# Substitutions in an antibody Fv against a UPF0102 protein

A helix face that mixes charged, amide and nonpolar side chains poses a chemical problem: a binder must cover the greasy patches while replacing the water it strips from the polar groups between them. Such a face, with a neighboring strand and loop, forms this site on UPF0102 protein BTE48_06155 from Oceanospirillum.

Target sequence, possibly one domain of the protein: MDKVQSYQMGMEAENYALAYLEQQGLGFSARNVRFKGGELDLVMQHHDVRVFVEVRFRKSNRYGNAAESITSTKQQRLIRAALLYNQRFPTSQPWRIDVVTLTPTTKTGVLNVQWLESAITA

Starting Fv: VH: QVQLQQSGPGLVKPSQTLSLTCTVAGGSISSRGLDWSWIRQPAGKGLEWIGRIDDSESTYYNPSLKSRVTISVDTSKNQFSLRLSSVTAEDTAVYYCARNINNRAKVIRRMDVWGKGTTVTVSS VL: AIRMTQSPSSLSASVGDRVTITCQASQDIFFKVNWYQQKPGKAPKLLIYVANLLYTGVPSRFSGSGFGTDFTFTISSLQPEDIATYYCQQSYSDSDTFGQGTKLEIK

A model of the two together, with the target as the first chain:
């Protein structure tokens, strides 16, 4: 187990997700925003909507669903962090929580990207 | 639309300094998230990155050329420049300038706009 | 210093063929590879960035893949206007190192 390599992998997954979402028309607002009990990977803007993005990097796509790997506890922490962010940076705009899952395949190193809009609801 | 307009002499004598200028049209050289790069290509050969200057005027150079290269920005003229000192025949190439666009987090860098190139010959 | 090694150095293919070019980085660069097309006598053009994102206006027959050290650039159905030299370039380090290029010709 290499903690440095795992941290770098997480950061690079976020970097890729940011580039992907920018190509889809979202604007960057903030990243790695920390609150007591929760953290936001990316905060983005899509038209008049504030978008909180959870980035997941799967080591294998053989079995499992990245959306299913987000526990109810983690989902509640994301919702809490989003609400705290909105308190600190008030907005009249609607907001949502999206999930971007990145899965390299084992055969070719092909990166599979799944973007689920509004994947986590309060 | 941003365009890059190259200027500078096409013939330089050995041991002299090559000076090239790239003018940004249709945009501002001072825009955040944009770096400015120089690349060269000897005839029949591949692309060689020379260096870049970022939006804070920090410079990054190819280690093999670092001792001879200076890249600078003149914001009043919307230009960036390359100086390559002590040239030899091995510096004969087509020289390109390029815009290096980065995202706001400055972690995704790519060269999205290129100048047309300036052929530079180093000869007696 | 990160080295980028392309294979093959040159290839010939027929219109309609699937073309594959590979690029190997000397260290893990994750997905931070860009691909450029240079037609004869012209400046390079960006086709793909961060391994597999198509730049604006690039036809869908162009694609990229890979993660880590091994990257692939693919033209799904070769067209006559695809005669060019193709370059990979890493953007992981402070240097923007190019591969040596792959010259593509039509039979």

Nothing here is measured: all structures are predicted, and each substitution's effect is inferred from a computed score for the interface.

Binder residues carry H: for the heavy chain or L: for the light chain, and target residues have no prefix. Numbering is sequential along each chain and follows no antibody scheme. Each trial is compared with the parent, the best design up to that point.

## Trial 1: H:V107P and L:L53D

H:V107, in CDR-H3, rests against N15, while L:L53, in CDR-L2, covers A19, Y20 and Q23. Replacing them with proline and aspartate gives a large predicted loss, and the parent stays. The variant has no reliable pose. Burying a carboxylate on a largely nonpolar patch is probably costly, and proline may distort CDR-H3, but the two effects cannot be separated.

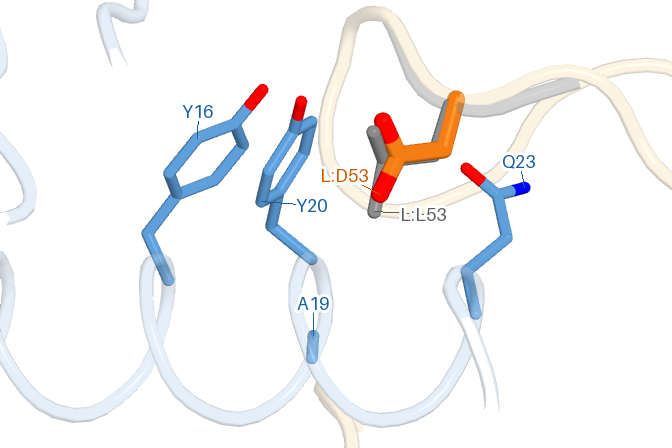
L:L53D, overlaid on the parent's pose near Y16, A19, Y20 and Q23, with the old side chain gray, the new one orange and target residues blue. In every panel, a dashed line is a polar contact in that particular model; a bond that most other predictions lack is treated as absent in the text.

## Trial 2: L:F31L and L:Y49K

L:F31, in CDR-L1, lies against E12 and Y16, and the framework residue L:Y49 hydrogen-bonds to Q23. With leucine and lysine in their places, the design is far inferior by the score and is dropped. It cannot be placed on the target with confidence. Two aromatic rings disappear at once, and either removal could be responsible.

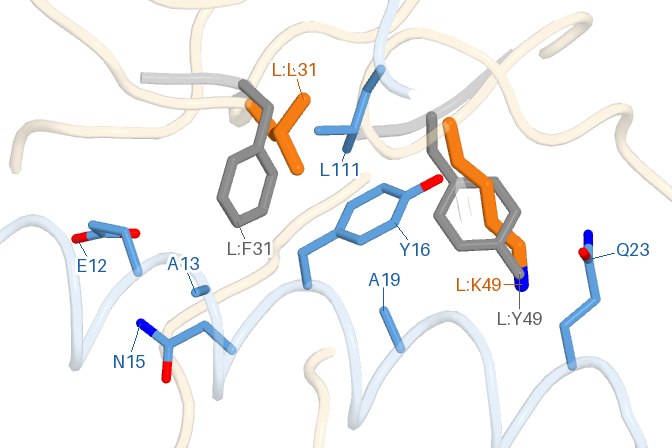
L:F31L and L:Y49K, overlaid on the parent's pose near E12, Y16 and Q23.

## Trial 3: L:F31M and L:L53H

Methionine replaces L:F31 beside E12 and Y16, and histidine replaces L:L53 over A19, Y20 and Q23. The pair is predicted to impair binding severely, so the parent stands. Again no dependable pose emerges. A flexible chain may be a poor stand-in for a flat ring, and imidazole may be too polar for the A19 patch, though neither is tested alone.

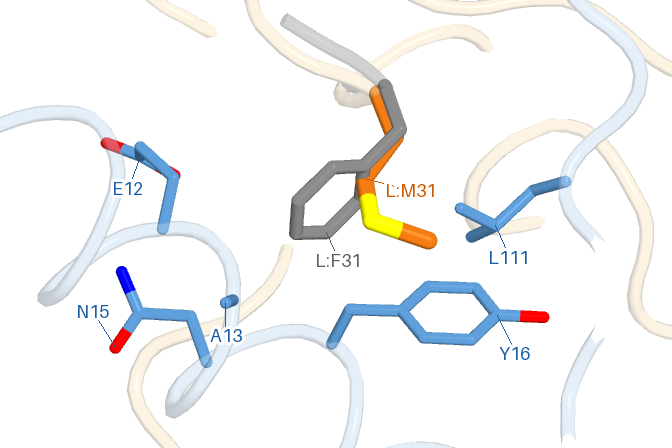
L:F31M, overlaid on the parent's pose near E12, N15, Y16 and L111.

## Trial 4: H:I108L

H:I108, in CDR-H3, contacts N15 and A19. Its isomer leucine is computed to be unfavorable and is not kept. The new side chain still reaches A19 but leaves N15. Moving the branch point one carbon outward apparently fits the helix less well in this parent.

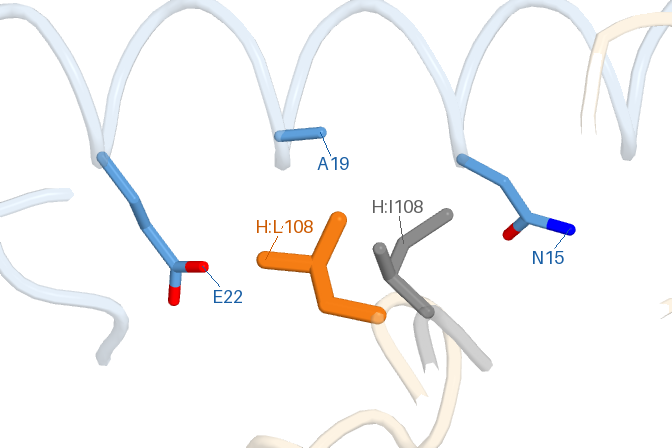
H:I108L beside N15, A19 and E22.

## Trial 5: L:L53F

Phenylalanine takes the place of L:L53 on A19, Y20 and Q23. The result is a predicted gain, and this design becomes the parent.

The ring keeps all three partners and adds Y16. Its neighbors adjust: H:I108 trades N15 for L18, L:V50 trades Y16 for A19, and M9 passes from L:F30 to L:F31. The small A19 likely leaves room between the two tyrosines for a broad nonpolar ring. That reading also fits the losses with polar aspartate and histidine, although both came with a second substitution.

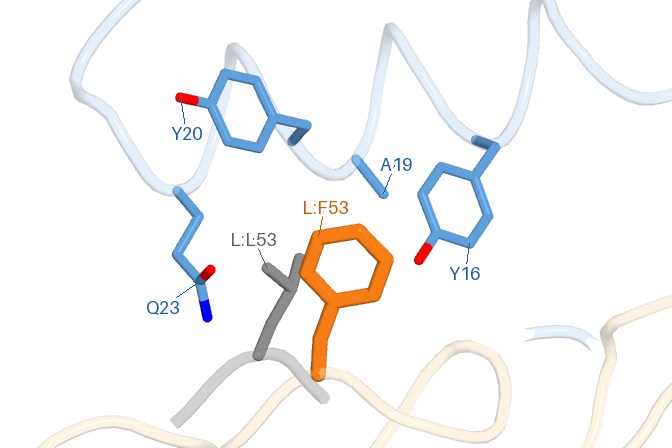
L:L53F among Y16, A19, Y20 and Q23.

## Trial 6: H:I101K

H:I101 belongs to CDR-H3 but has no persistent contact with the target. Lysine leaves the score essentially unchanged, and the parent is retained. It finds no steady partner either, which probably explains why the added charge matters so little.

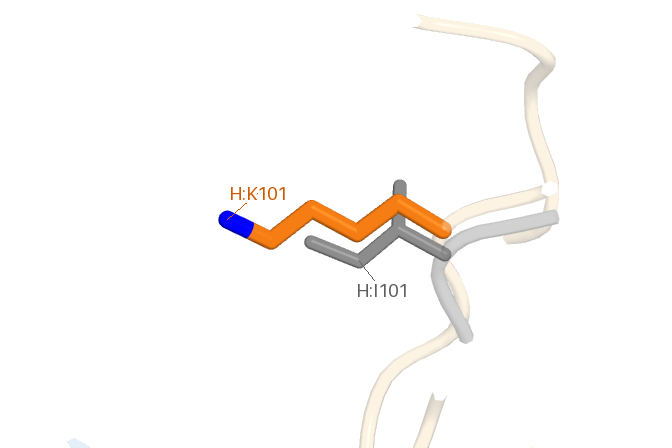
H:I101K, with no target residue near enough to be drawn.

## Trial 7: L:F31Y

In the current parent, L:F31 touches M9, E12, Y16 and G109. Adding a hydroxyl to its ring is computed to be strongly unfavorable, and phenylalanine stays. The pose becomes too uncertain to assign contacts. An enclosed ring may have neither room nor a hydrogen-bond partner for the extra oxygen. Together with the paired leucine and methionine trials, this suggests a pocket closely matched to phenylalanine.

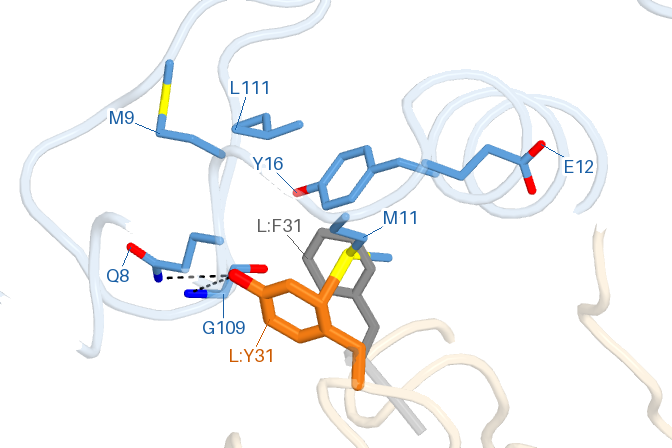
L:F31Y near M9, E12, Y16, G109 and L111.

## Trial 8: L:F30L

The adjacent CDR-L1 ring, L:F30, sits against Q8 and E12. A large predicted loss follows its replacement by leucine, which is set aside. Leucine retains only E12. A flat ring may cover the methylene groups of these polar side chains better than a shorter, branched group can.

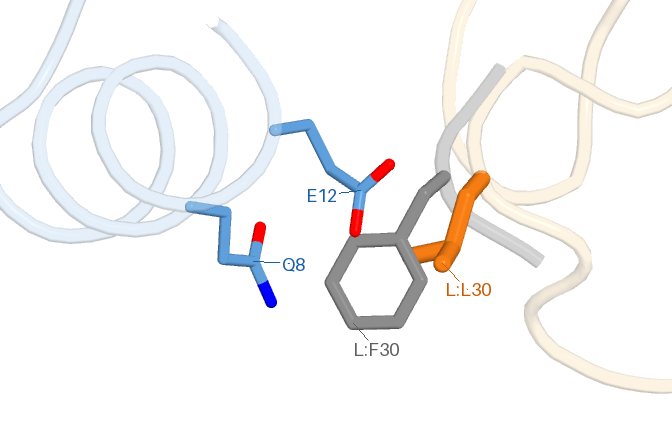
L:F30L beside Q8 and E12.

## Trial 9: L:N52T

L:N52, in CDR-L2, bridges helix and loop, hydrogen-bonding to Y16 and the G109 backbone while touching V110. By the score, threonine is far inferior, and the parent remains. Y16 and V110 are still engaged and L:S65 now meets K107, but the bond to G109 is gone. The shorter side chain probably cannot serve both polar partners at once.

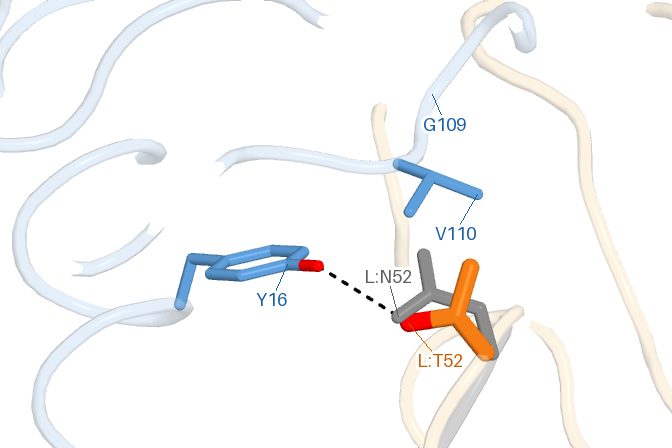
L:N52T with Y16, G109 and V110.

## Trial 10: L:N52Q

Glutamine keeps the amide that L:N52 presents to Y16 and G109, beside V110, but extends it by one methylene. This is predicted to impair binding greatly and is not adopted. No trustworthy pose results. Taken with threonine, it suggests that the position needs both an amide and asparagine's particular reach.

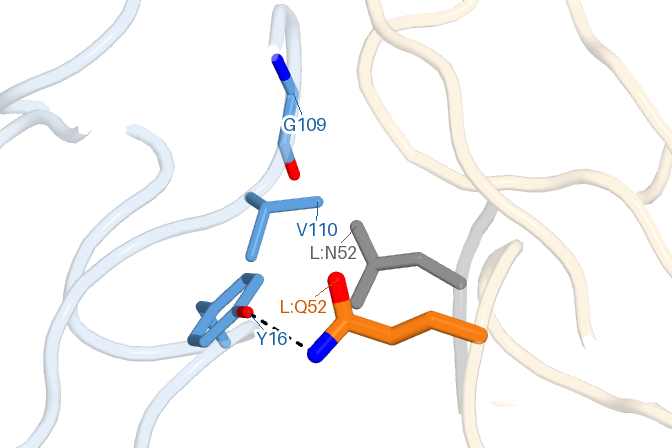
L:N52Q near Y16, G109 and V110.

## Trial 11: H:A105S

H:A105, in CDR-H3, leans on the strand residue F28. The serine variant is superior by the score and becomes the parent. Serine keeps the F28 contact without forming a new hydrogen bond to the target, while L:N52 now also packs against Y16. These contacts do not clearly explain the gain, though a subtle change in loop shape is possible.

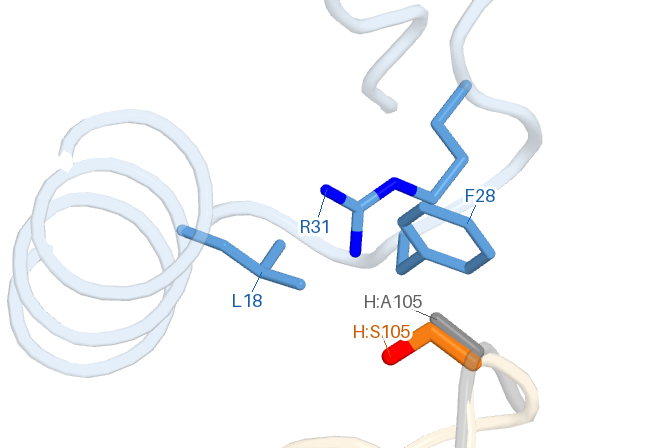
H:A105S near L18, F28 and R31.

## Trial 12: H:N103S and L:N52P

H:N103, in CDR-H3, lies against E22 and hydrogen-bonds to it, and L:N52 engages Y16, G109 and V110. Changing them to serine and proline is computed to be highly unfavorable, so both asparagines stay.

Serine only grazes E22. Proline touches just Y16, with no hydrogen bond, and L:V50 comes off A19. Losing polar anchors on both chains plausibly accounts for the result, in unknown shares.

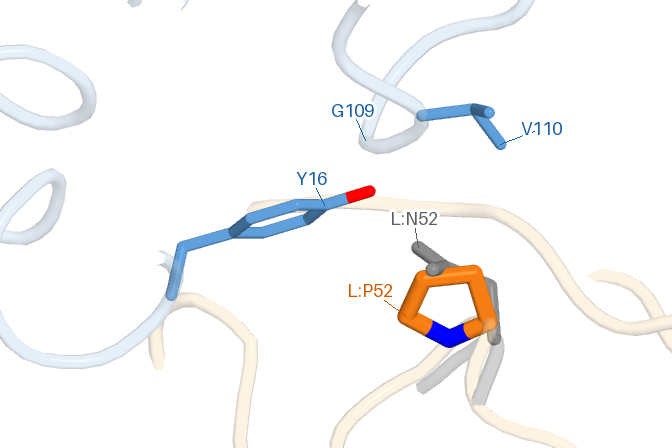
L:N52P near Y16, G109 and V110.

## Trial 13: H:N103L

Leucine, similar in shape but nonpolar, replaces the H:N103 amide at E22. The outcome is a predicted loss, and the parent holds. Leucine still touches E22 but cannot donate a hydrogen bond, and the contacts of L:N52 with the Y16 ring's surroundings loosen to the extent that packing is lost, while L:F67 leaves E12. Covering a carboxylate without offering it a donor is the likely cost.

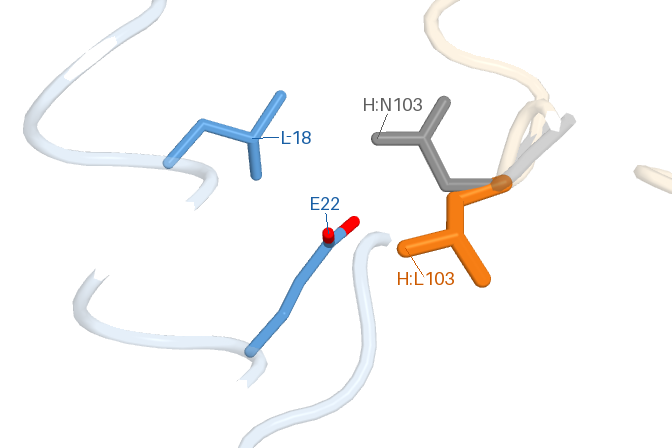
H:N103L beside L18 and E22.

## Trial 14: H:N103P and L:L54F

H:N103 hydrogen-bonds to E22, and L:L54, in CDR-L2, makes a backbone hydrogen bond to Q23. Proline and phenylalanine together prove far inferior by the score, and neither is carried forward.

The Q23 bond survives, but proline touches E22 without bonding to it, and H:I108 loses L18. New contacts from L:S63 and L:S65 to K107 evidently do not compensate. The missing E22 bond is common to every replacement of H:N103 tried, although L:L54F may contribute here.

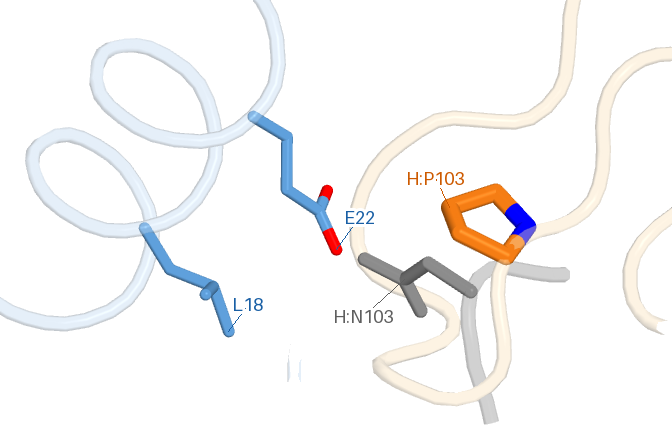
H:N103P beside L18 and E22.

## Trial 15: L:F30W

In this parent, L:F30 rests on E12 alone. Enlarging it to tryptophan is predicted to impair binding sharply, and phenylalanine is kept.

The indole reaches both Q8 and E12, and L:S65 meets K107, yet L:N52 stops packing on Y16 and L:F67 leaves E12. The extra bulk may nudge the light chain out of register. Since both leucine and tryptophan fare poorly, overall fit seems to matter more than reaching Q8.

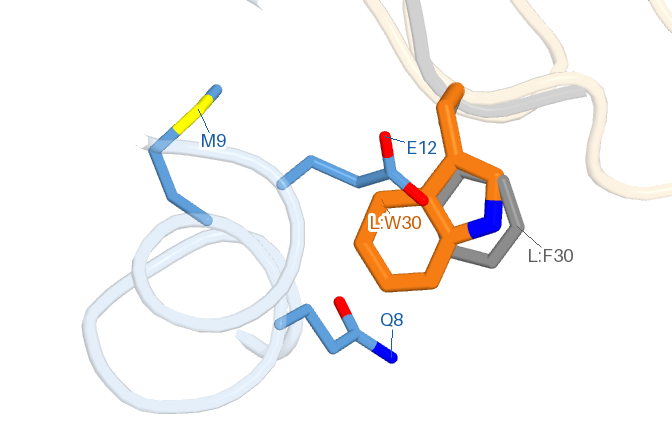
L:F30W near Q8, M9 and E12.

## Trial 16: H:R104G and H:I108L

H:R104 only brushes F28 and S29, while H:I108 now contacts L18 and A19. Glycine and leucine at these CDR-H3 positions are predicted to improve binding, and both enter the parent.

Glycine remains marginal at F28, but leucine spans N15, L18 and A19. The same leucine was unfavorable in trial 4, so context appears to matter. Glycine may let the loop settle differently, but the parent has also acquired L:L53F and H:A105S since then, and neither new substitution can be credited alone.

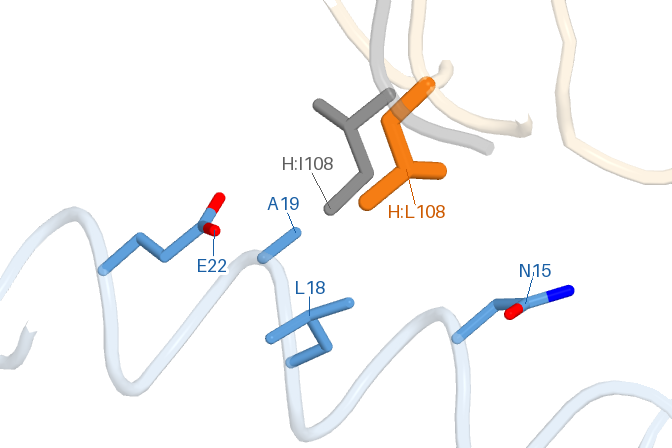
H:I108L among N15, L18, A19 and E22.

## Trial 17: L:K32Y

L:K32, in CDR-L1, forms a salt bridge with E12. Tyrosine is computed to be about neutral, so the parent keeps lysine.

The phenol packs against E12 and N15 and hydrogen-bonds to both. H:N103 gains F28 and L:F53 gains Q23, while H:S105 loses F28, H:L108 loses A19 and L:F31 loses G109. These exchanges seem to balance, suggesting that a neutral donor can stand in for the charge.

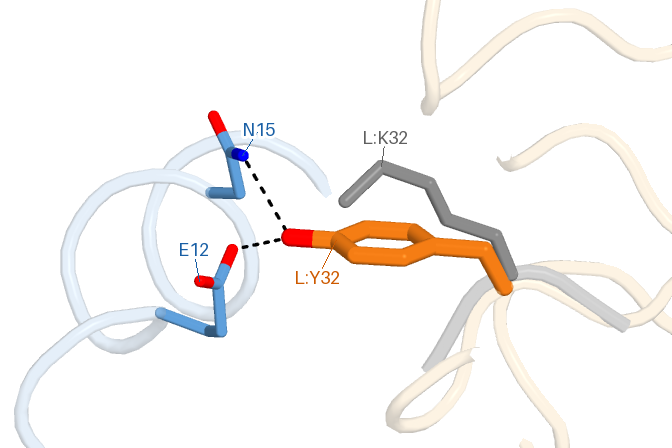
L:K32Y beside E12 and N15.

## The resulting design

The best design comes from trial 16 and carries L:L53F, H:R104G, H:A105S and H:I108L. It is far superior to the start by the score, and its interface is predicted with confidence.

Final Fv: VH: QVQLQQSGPGLVKPSQTLSLTCTVAGGSISSRGLDWSWIRQPAGKGLEWIGRIDDSESTYYNPSLKSRVTISVDTSKNQFSLRLSSVTAEDTAVYYCARNINNGSKVLRRMDVWGKGTTVTVSS VL: AIRMTQSPSSLSASVGDRVTITCQASQDIFFKVNWYQQKPGKAPKLLIYVANFLYTGVPSRFSGSGFGTDFTFTISSLQPEDIATYYCQQSYSDSDTFGQGTKLEIK

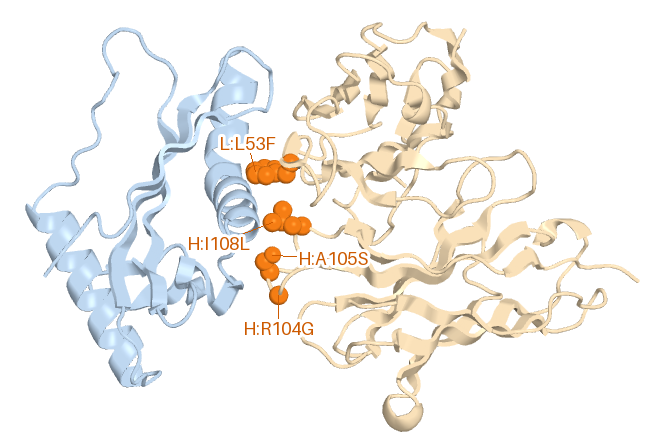
The whole final complex, with the target pale blue, the binder pale orange and side chains that differ from the start as orange spheres.

## What this target wants from a binder

The predictions favor closely fitted nonpolar groups along the helix: phenylalanine at L:30 on E12, at L:31 on E12, Y16 and G109, and at L:53 on Y16, A19 and Y20. Leucine at H:108 covers N15, L18 and A19, but is favored only in the later background that includes H:G104.

They also favor precisely placed polar partners: asparagine at L:52 for Y16 and the G109 backbone, asparagine at H:103 for E22, and lysine or tyrosine at L:32 for E12. Serine is preferred to alanine at H:105, beside F28. The modelled interface is completed by L:V50 on A19, L:F67 on M9 and E12, and hydrogen bonds involving backbone atoms between L:L54 and Q23, L:G66 and T108, and H:R32 and F28.

The predictions argue against resizing L:F30, adding a hydroxyl to L:F31, changing the reach of L:N52 or leaving E22 without its donor. Polar residues at L:53 and the prolines tried also look unpromising, although that evidence comes only from paired substitutions.